Biochemist: What are the target and the starting binder?

Structural biologist: The target is UbiE, a ubiquinone/menaquinone biosynthesis C-methylase from Tepidibacillus, possibly just one domain of it. The binder is a 65-residue, three-helix minibinder. All structures and binding outcomes here are predictions from modelled complexes, not measurements.

Target sequence: MGHRFDPIHAGKLNNEERRKMLPPDKVLQYLDLKKEDTVLDLGAGTGYFSIPIAKLVKKVISVDVSEEMLDHLKQELEREKIDNIETILHEIETLPFNDRIADKVILSLVLHEVKDLNQTIREIRRVLHPKGKLLVIEWEKKISKSGPPIEERLESFQLKRVLEDNYFQVSLKRINPDQYLLIGELKKD

Starting design: MSLFERARALYRAFKRTRDPRRKRRLYRAFLPYYERFMRTARNSRERRNANAMLEIMEAELRELE

Modelled complex:
Amino acid sequence: MGHRFDPIHAGKLNNEERRKMLPPDKVLQYLDLKKEDTVLDLGAGTGYFSIPIAKLVKKVISVDVSEEMLDHLKQELEREKIDNIETILHEIETLPFNDRIADKVILSLVLHEVKDLNQTIREIRRVLHPKGKLLVIEWEKKISKSGPPIEERLESFQLKRVLEDNYFQVSLKRINPDQYLLIGELKKD
Amino acid sequence: MSLFERARALYRAFKRTRDPRRKRRLYRAFLPYYERFMRTARNSRERRNANAMLEIMEAELRELE
């Protein structure tokens, strides 16, 4: 039947398509990663960003609500002998971390899933070091081959304003037609 | 058991076995529950959880060719 939900259209890019649209070496430039950084990957999934980040920094903390994704990530860590990623099975609207534990925070294609956007952003601000950077990757609010239904997407300028209302200075970047990047730095008092 | 829990049980059995023929059988048994769940999924989080299982199984089966 042509009416069944297509797995590609179920809000997920396959690995080959993801590597074309969001290559880690291009995307991660916006985080200005340093070898001594602790990086928080919120909605880490199976480690698309966590794994390449771990090769560049001191520590990665990978948070996801999906036990299945994190179990798969753990298997990859053993296979590749990566020892500086910690996995945390947790929601991202409230974070089980102390203030200022992260030098960098990344949310890739996950912020549209949260129940309380402002609460989530306040928690990100709390755990981010004052001189740290935030990278948000989200779907353009338009028709595309992949991605969640349009009504579930976060429009780029609206999300930018929400970040700014939560004390971030924000730059908007585009490297492909279907996603946008928001790079946030905490405003100085 | 919910549709998601039924799918997850088949996924976990898929992950426990090393037998390629059993993996393929479990994958085929998983698909109807996945498809029914996806028709009733309410938001992107629910869809992402089910899609994680599907994608992992399909990737492993491709490696077994």

Biochemist: How does it sit?

Structural biologist: Helices 1 and 3 face a rather acidic surface. On binder helix 1, R8 and R12 form salt bridges with target E68, and R12 also reaches target E67. Binder Y11 rests against target E68, and binder K15 hydrogen-bonds to target Q75.

On helix 3, binder S44 and R47 engage target E152, binder R45 pairs with target E93, and binder R48 bridges target D64 and E113. Further along, binder A52, M53 and I56 lie against target M69, E68 and H72, respectively.

Biochemist: What does Y11D/R45K/R48K do to the binder?

Structural biologist: It is expected to hurt badly, and the model cannot place the binder reliably. Aspartate puts a negative charge where Y11 meets target E68. The lysines stay positive but lack arginine's broad, hydrogen-bonding guanidinium group, which may matter where R48 spans target D64 and E113.

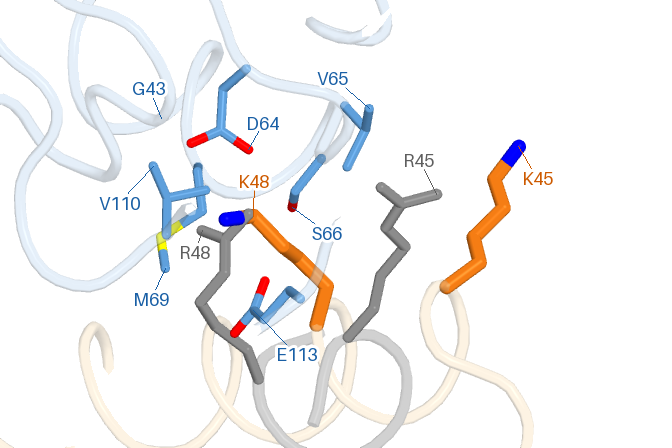
R48K and R45K near target D64, V65 and E113, with old side chains gray, new ones orange and target residues blue. Throughout, dashed lines are the polar contacts of just the one model drawn; the text follows the consensus of the predictions, so the two can differ.

Biochemist: And R12M/A52L/E55I?

Structural biologist: The modelled interface deteriorates sharply, leaving no dependable pose. Methionine cannot replace R12's salt bridges to target E67 and E68, and leucine may crowd target M69, where alanine fits. Binder E55 only grazes the target, so isoleucine's effect is unclear.

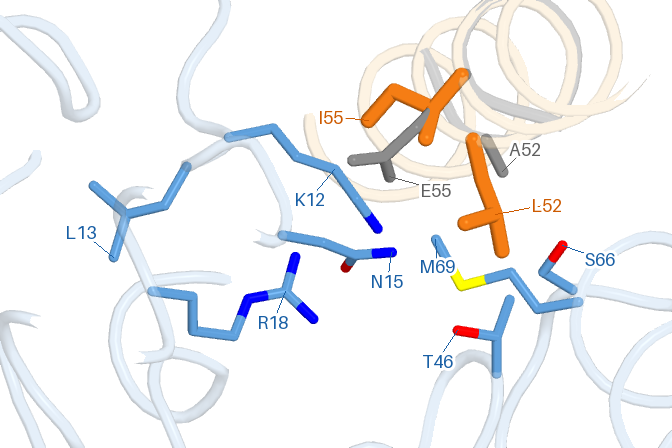
E55I and A52L, laid onto the earlier pose, near target K12, R18 and M69.

Biochemist: How about R12M/R48Q/I56L?

Structural biologist: That mutant is less likely to bind, by the model, and its pose shifts. Binder M12 has no steady partner, Q48 hydrogen-bonds to target R18 instead of bridging the acids, and L56 lies against target D71 and H72. Binder R45 now pairs with target D64, but binder R42 approaches the like-charged target R153. Removing two positive charges plausibly unsettles the original placement.

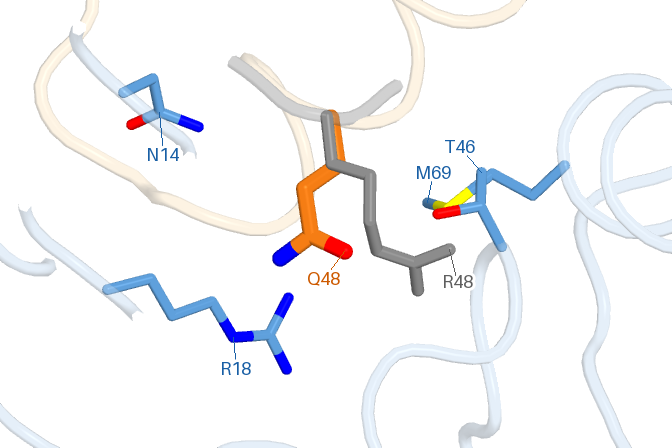
R48Q near target N14, R18 and M69, with the old binder laid onto the new pose.

Biochemist: What about R12K/R47Y/A52V?

Structural biologist: By the model, binding becomes far less likely, with no trustworthy placement. Tyrosine might still cover target P149, as R47 does, but cannot form its salt bridge with target E152. Lysine shortens the reach toward target E67 and E68, and valine adds branched bulk beside target M69.

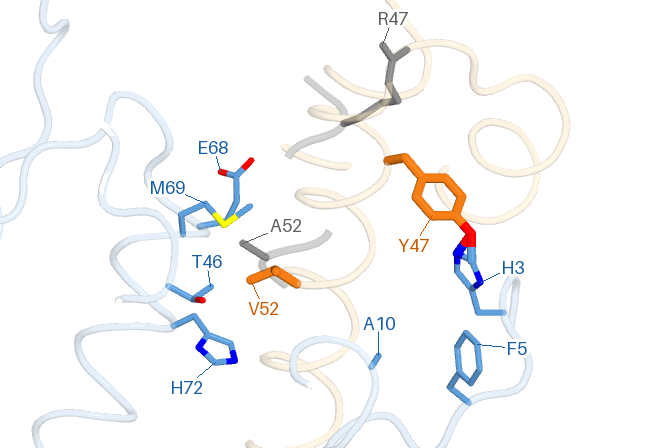
R47Y and A52V, with target F5, T46 and M69 among the residues drawn.

Biochemist: What happens with R45Y/N49E/E55D?

Structural biologist: The modelled interface deteriorates greatly. Binder Y45 lies against target V65 and E113 but gives up the salt bridge to target E93. Binder E49 contacts target S66, bringing its charge close to target E68, and binder R8 loses its salt bridge there. Repulsion may outweigh the new pairing of binder D55 with target K12.

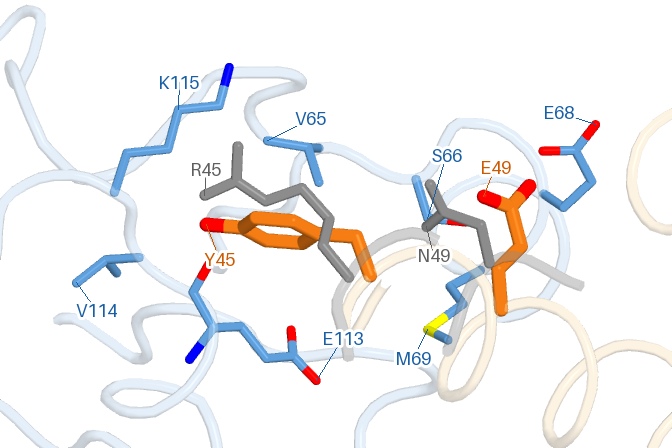
R45Y and N49E near target V65, S66, E68 and E113.

Biochemist: And R48Q/M53N/L54M?

Structural biologist: These edits are expected to hurt severely, and no convincing pose emerges. Neutral glutamine cannot form salt bridges with target D64 and E113, while asparagine offers less nonpolar surface than M53 lays against target E68. Binder L54 only brushes target P7, giving little clue to methionine's role.

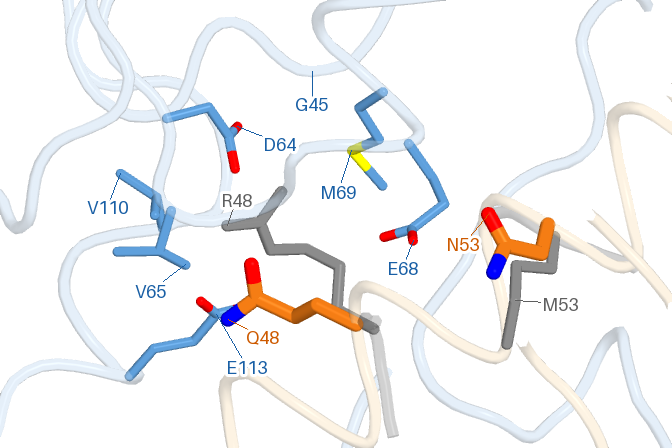
R48Q and M53N, laid onto the earlier pose, near target D64, E68 and E113.

Biochemist: How does K15L/R24L/L64E fare?

Structural biologist: It is much less likely to bind, by the model, which finds no reliable arrangement. Leucine cannot make K15's hydrogen bond to target Q75. Binder R24 and L64 have no steady target partners, so the contacts explain little, though all three edits make the binder less positive.

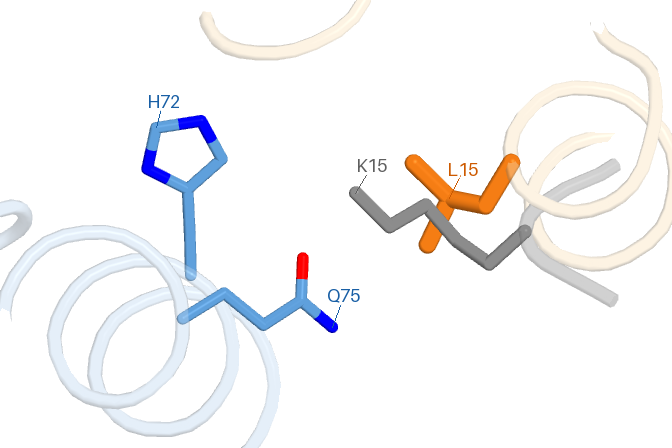
K15L beside target H72 and Q75.

Biochemist: What does R48M/E55K give?

Structural biologist: A steep deterioration of the modelled interface, with the pose uncertain. Methionine keeps a long side chain but removes the charge facing target D64 and E113. Lysine at binder position 55 could also repel nearby target K12 and R18.

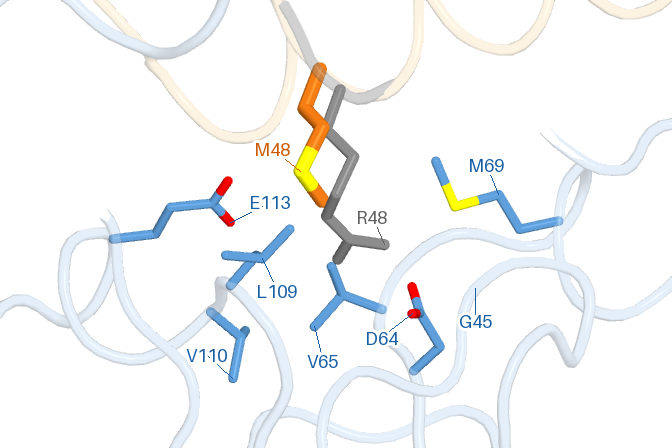
R48M near target D64, M69 and E113.

Biochemist: And N43L/M53E/I56S?

Structural biologist: That combination is expected to hurt greatly, and the binder's position is unresolved. Glutamate replaces methionine beside target E68, inviting repulsion, and serine removes most of the surface I56 presents to target H72. Binder N43, in a loop, only skims target E152.

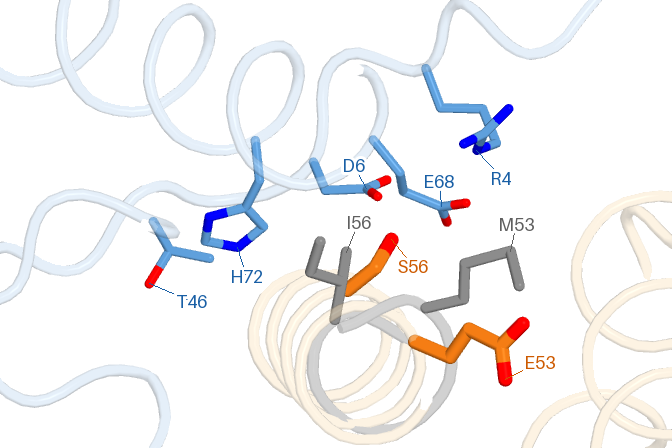
I56S and M53E near target T46, E68 and H72.

Biochemist: What about E35P/R47A?

Structural biologist: The mutant is far less likely to bind, by the model, and has no credible pose. Alanine is too short to cover target P149 and has no charge for target E152. Proline could also distort binder helix 2, so either edit might be responsible.

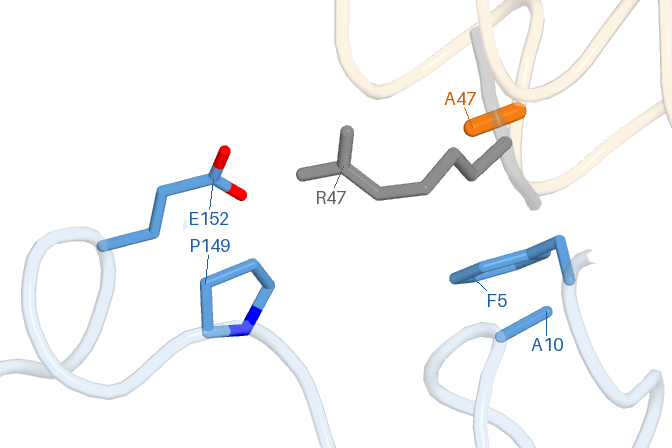
R47A, laid onto the earlier pose, near target P149 and E152.

Biochemist: And R45K/R47F?

Structural biologist: The modelled interface deteriorates drastically, and placement is again unreliable. Phenylalanine supplies bulk near target P149 but no charge for target E152, suggesting that size alone cannot replace R47. Lysine may also fit less well than R45 between target V65 and E93.

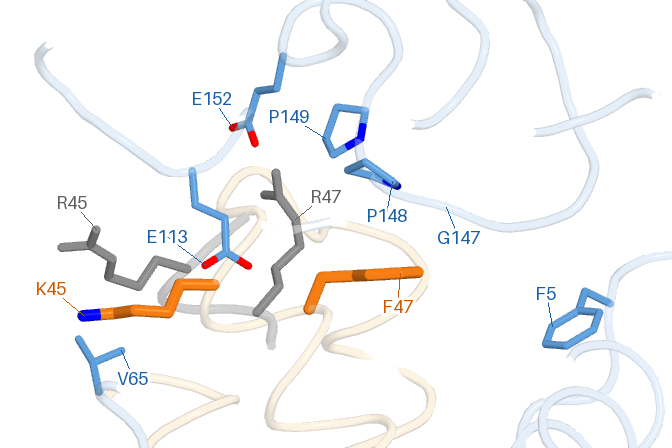
R45K and R47F near target V65, P149 and E152.

Biochemist: What does L31V/A52G do?

Structural biologist: It is expected to help, and this mutant becomes the working design. Position 31, on binder helix 2, has no steady target contact before or after. Glycine makes only glancing contact with target M69, but binder L54 now meets target K12, and binder I56 reaches target T46. Removing the methyl group may let helix 3 settle closer, consistent with the losses in mutants carrying leucine or valine there. Neither edit is isolated, though.

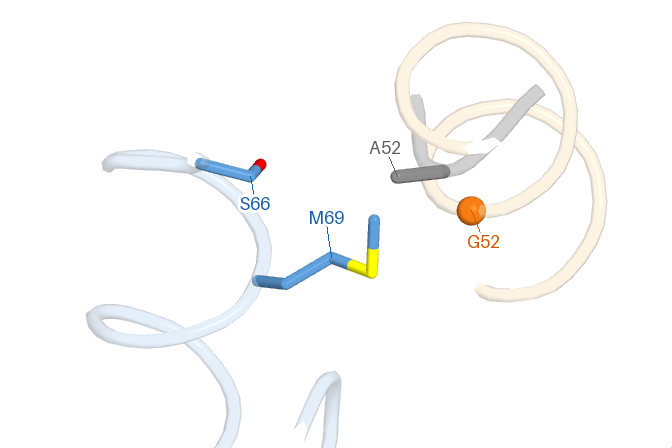
A52G beside target S66 and M69.

Biochemist: On that background, what about R42Q/I56E?

Structural biologist: Binding is much less likely, by the model, and the pose becomes uncertain. Glutamate puts a charge where isoleucine fits against target T46 and H72, probably a poor exchange in a packed site. Binder R42, a loop residue, has only marginal contact with target E152.

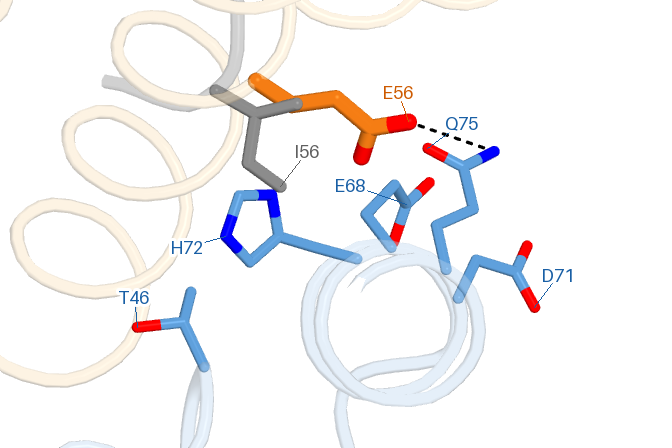
I56E near target T46, E68 and H72.

Biochemist: And N49I/M53F/L54A?

Structural biologist: The modelled interface improves, making this the working design, with L31V/A52G retained. Binder I49 rests on target S66, which asparagine only grazes, and F53 covers target M69 as well as E68. Binder A54 gives up the contact with target K12, and binder S44 loses a backbone hydrogen bond to target E152. Broader nonpolar packing plausibly outweighs those losses, though the credit cannot be divided.

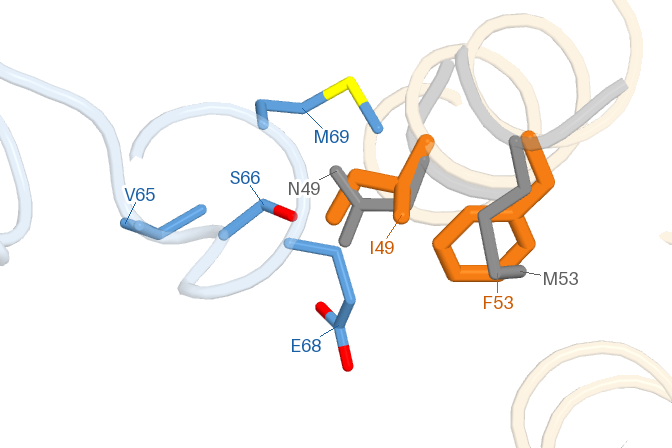
N49I and M53F near target S66, E68 and M69.

Biochemist: How does R12Y/R42Y compare with it?

Structural biologist: It is expected to hurt a great deal. Binder Y12 lies against target E68 and hydrogen-bonds to it, but the salt bridge is gone. Position 42 remains peripheral, near target E152. A neutral hydrogen bond may be a poor substitute for charge pairing here.

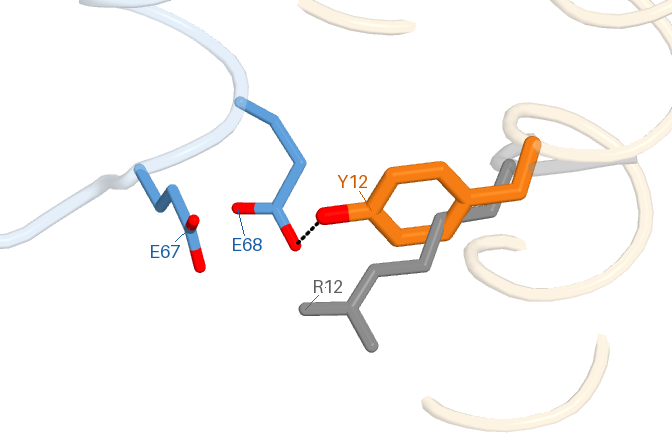
R12Y beside target E67 and E68.

Biochemist: What about S44H/A54L?

Structural biologist: The modelled interface deteriorates. Binder H44 keeps serine's contact with target E113 and hydrogen bond to target E152, and also packs against the latter. The restored binder L54 meets target I8, but binder R45 loses contact with target E113. Histidine may crowd its neighbour, though the contacts do not clearly explain the decline.

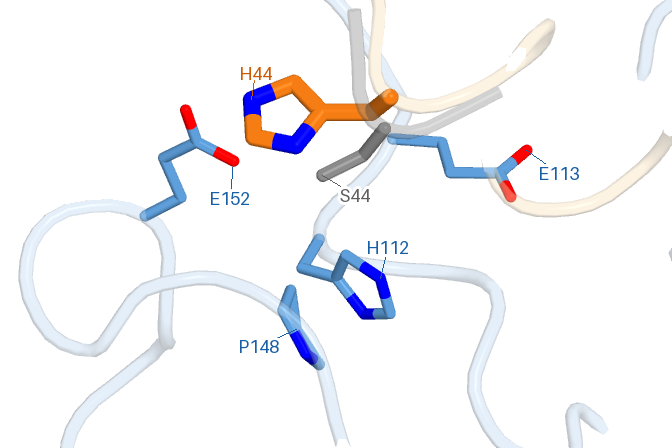
S44H near target H112, E113 and E152.

Biochemist: And S44R/I56G?

Structural biologist: That mutant is far less likely to bind, by the model. Binder R44 hydrogen-bonds to the backbone of target H112 instead of to target E152, and binder R45 again loses target E113. Glycine strips away I56's packing against target T46, M69 and H72, and may also loosen helix 3.

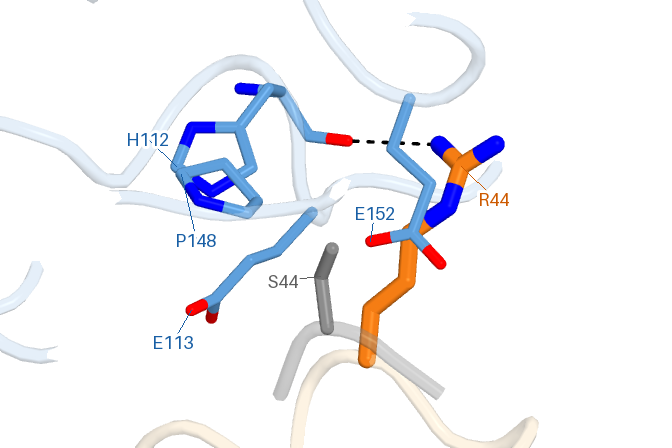
S44R near target H112, E113 and E152.

Biochemist: Which design comes out best overall?

Structural biologist: The one carrying L31V/A52G/N49I/M53F/L54A. By the model, it is far more likely to bind than the start, and its interface is confidently predicted. It also engages the target's N-terminal loop: binder Y27, E58, L61 and E65 meet target F5, and binder V31 and Y34 meet target I8.

Final design: MSLFERARALYRAFKRTRDPRRKRRLYRAFVPYYERFMRTARNSRERRIANGFAEIMEAELRELE

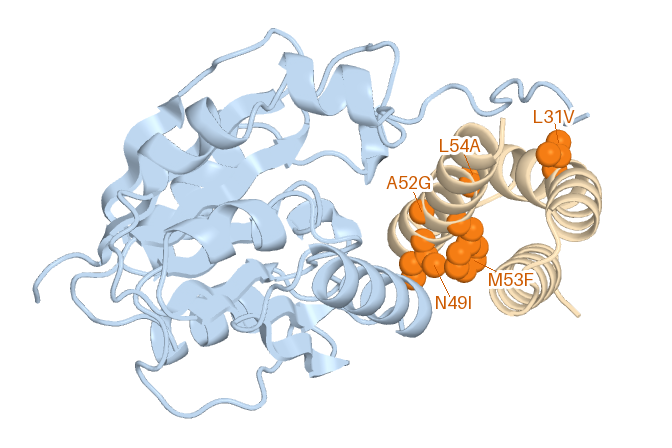
The final complex, with the target pale blue, the binder pale orange and side chains that differ from the start as orange spheres.

Biochemist: So what does this target want from a binder?

Structural biologist: The predictions favor arginines facing its acids: binder R8 and R12 at target E68, R47 at target E152, and R48 at target D64 and E113. They also favor keeping binder R45 against target V65, and a small hydrogen-bonding serine at binder position 44.

Around target T46, S66, M69 and H72, they favor nonpolar binder residues I49, F53 and I56, with very little bulk at position 52. Avoid replacing those arginines, even with lysine, enlarging positions 44 or 52, shrinking I56, or putting acids at 49, 53 or 56. Since every mutant combines edits, these preferences are inferred from patterns rather than isolated effects.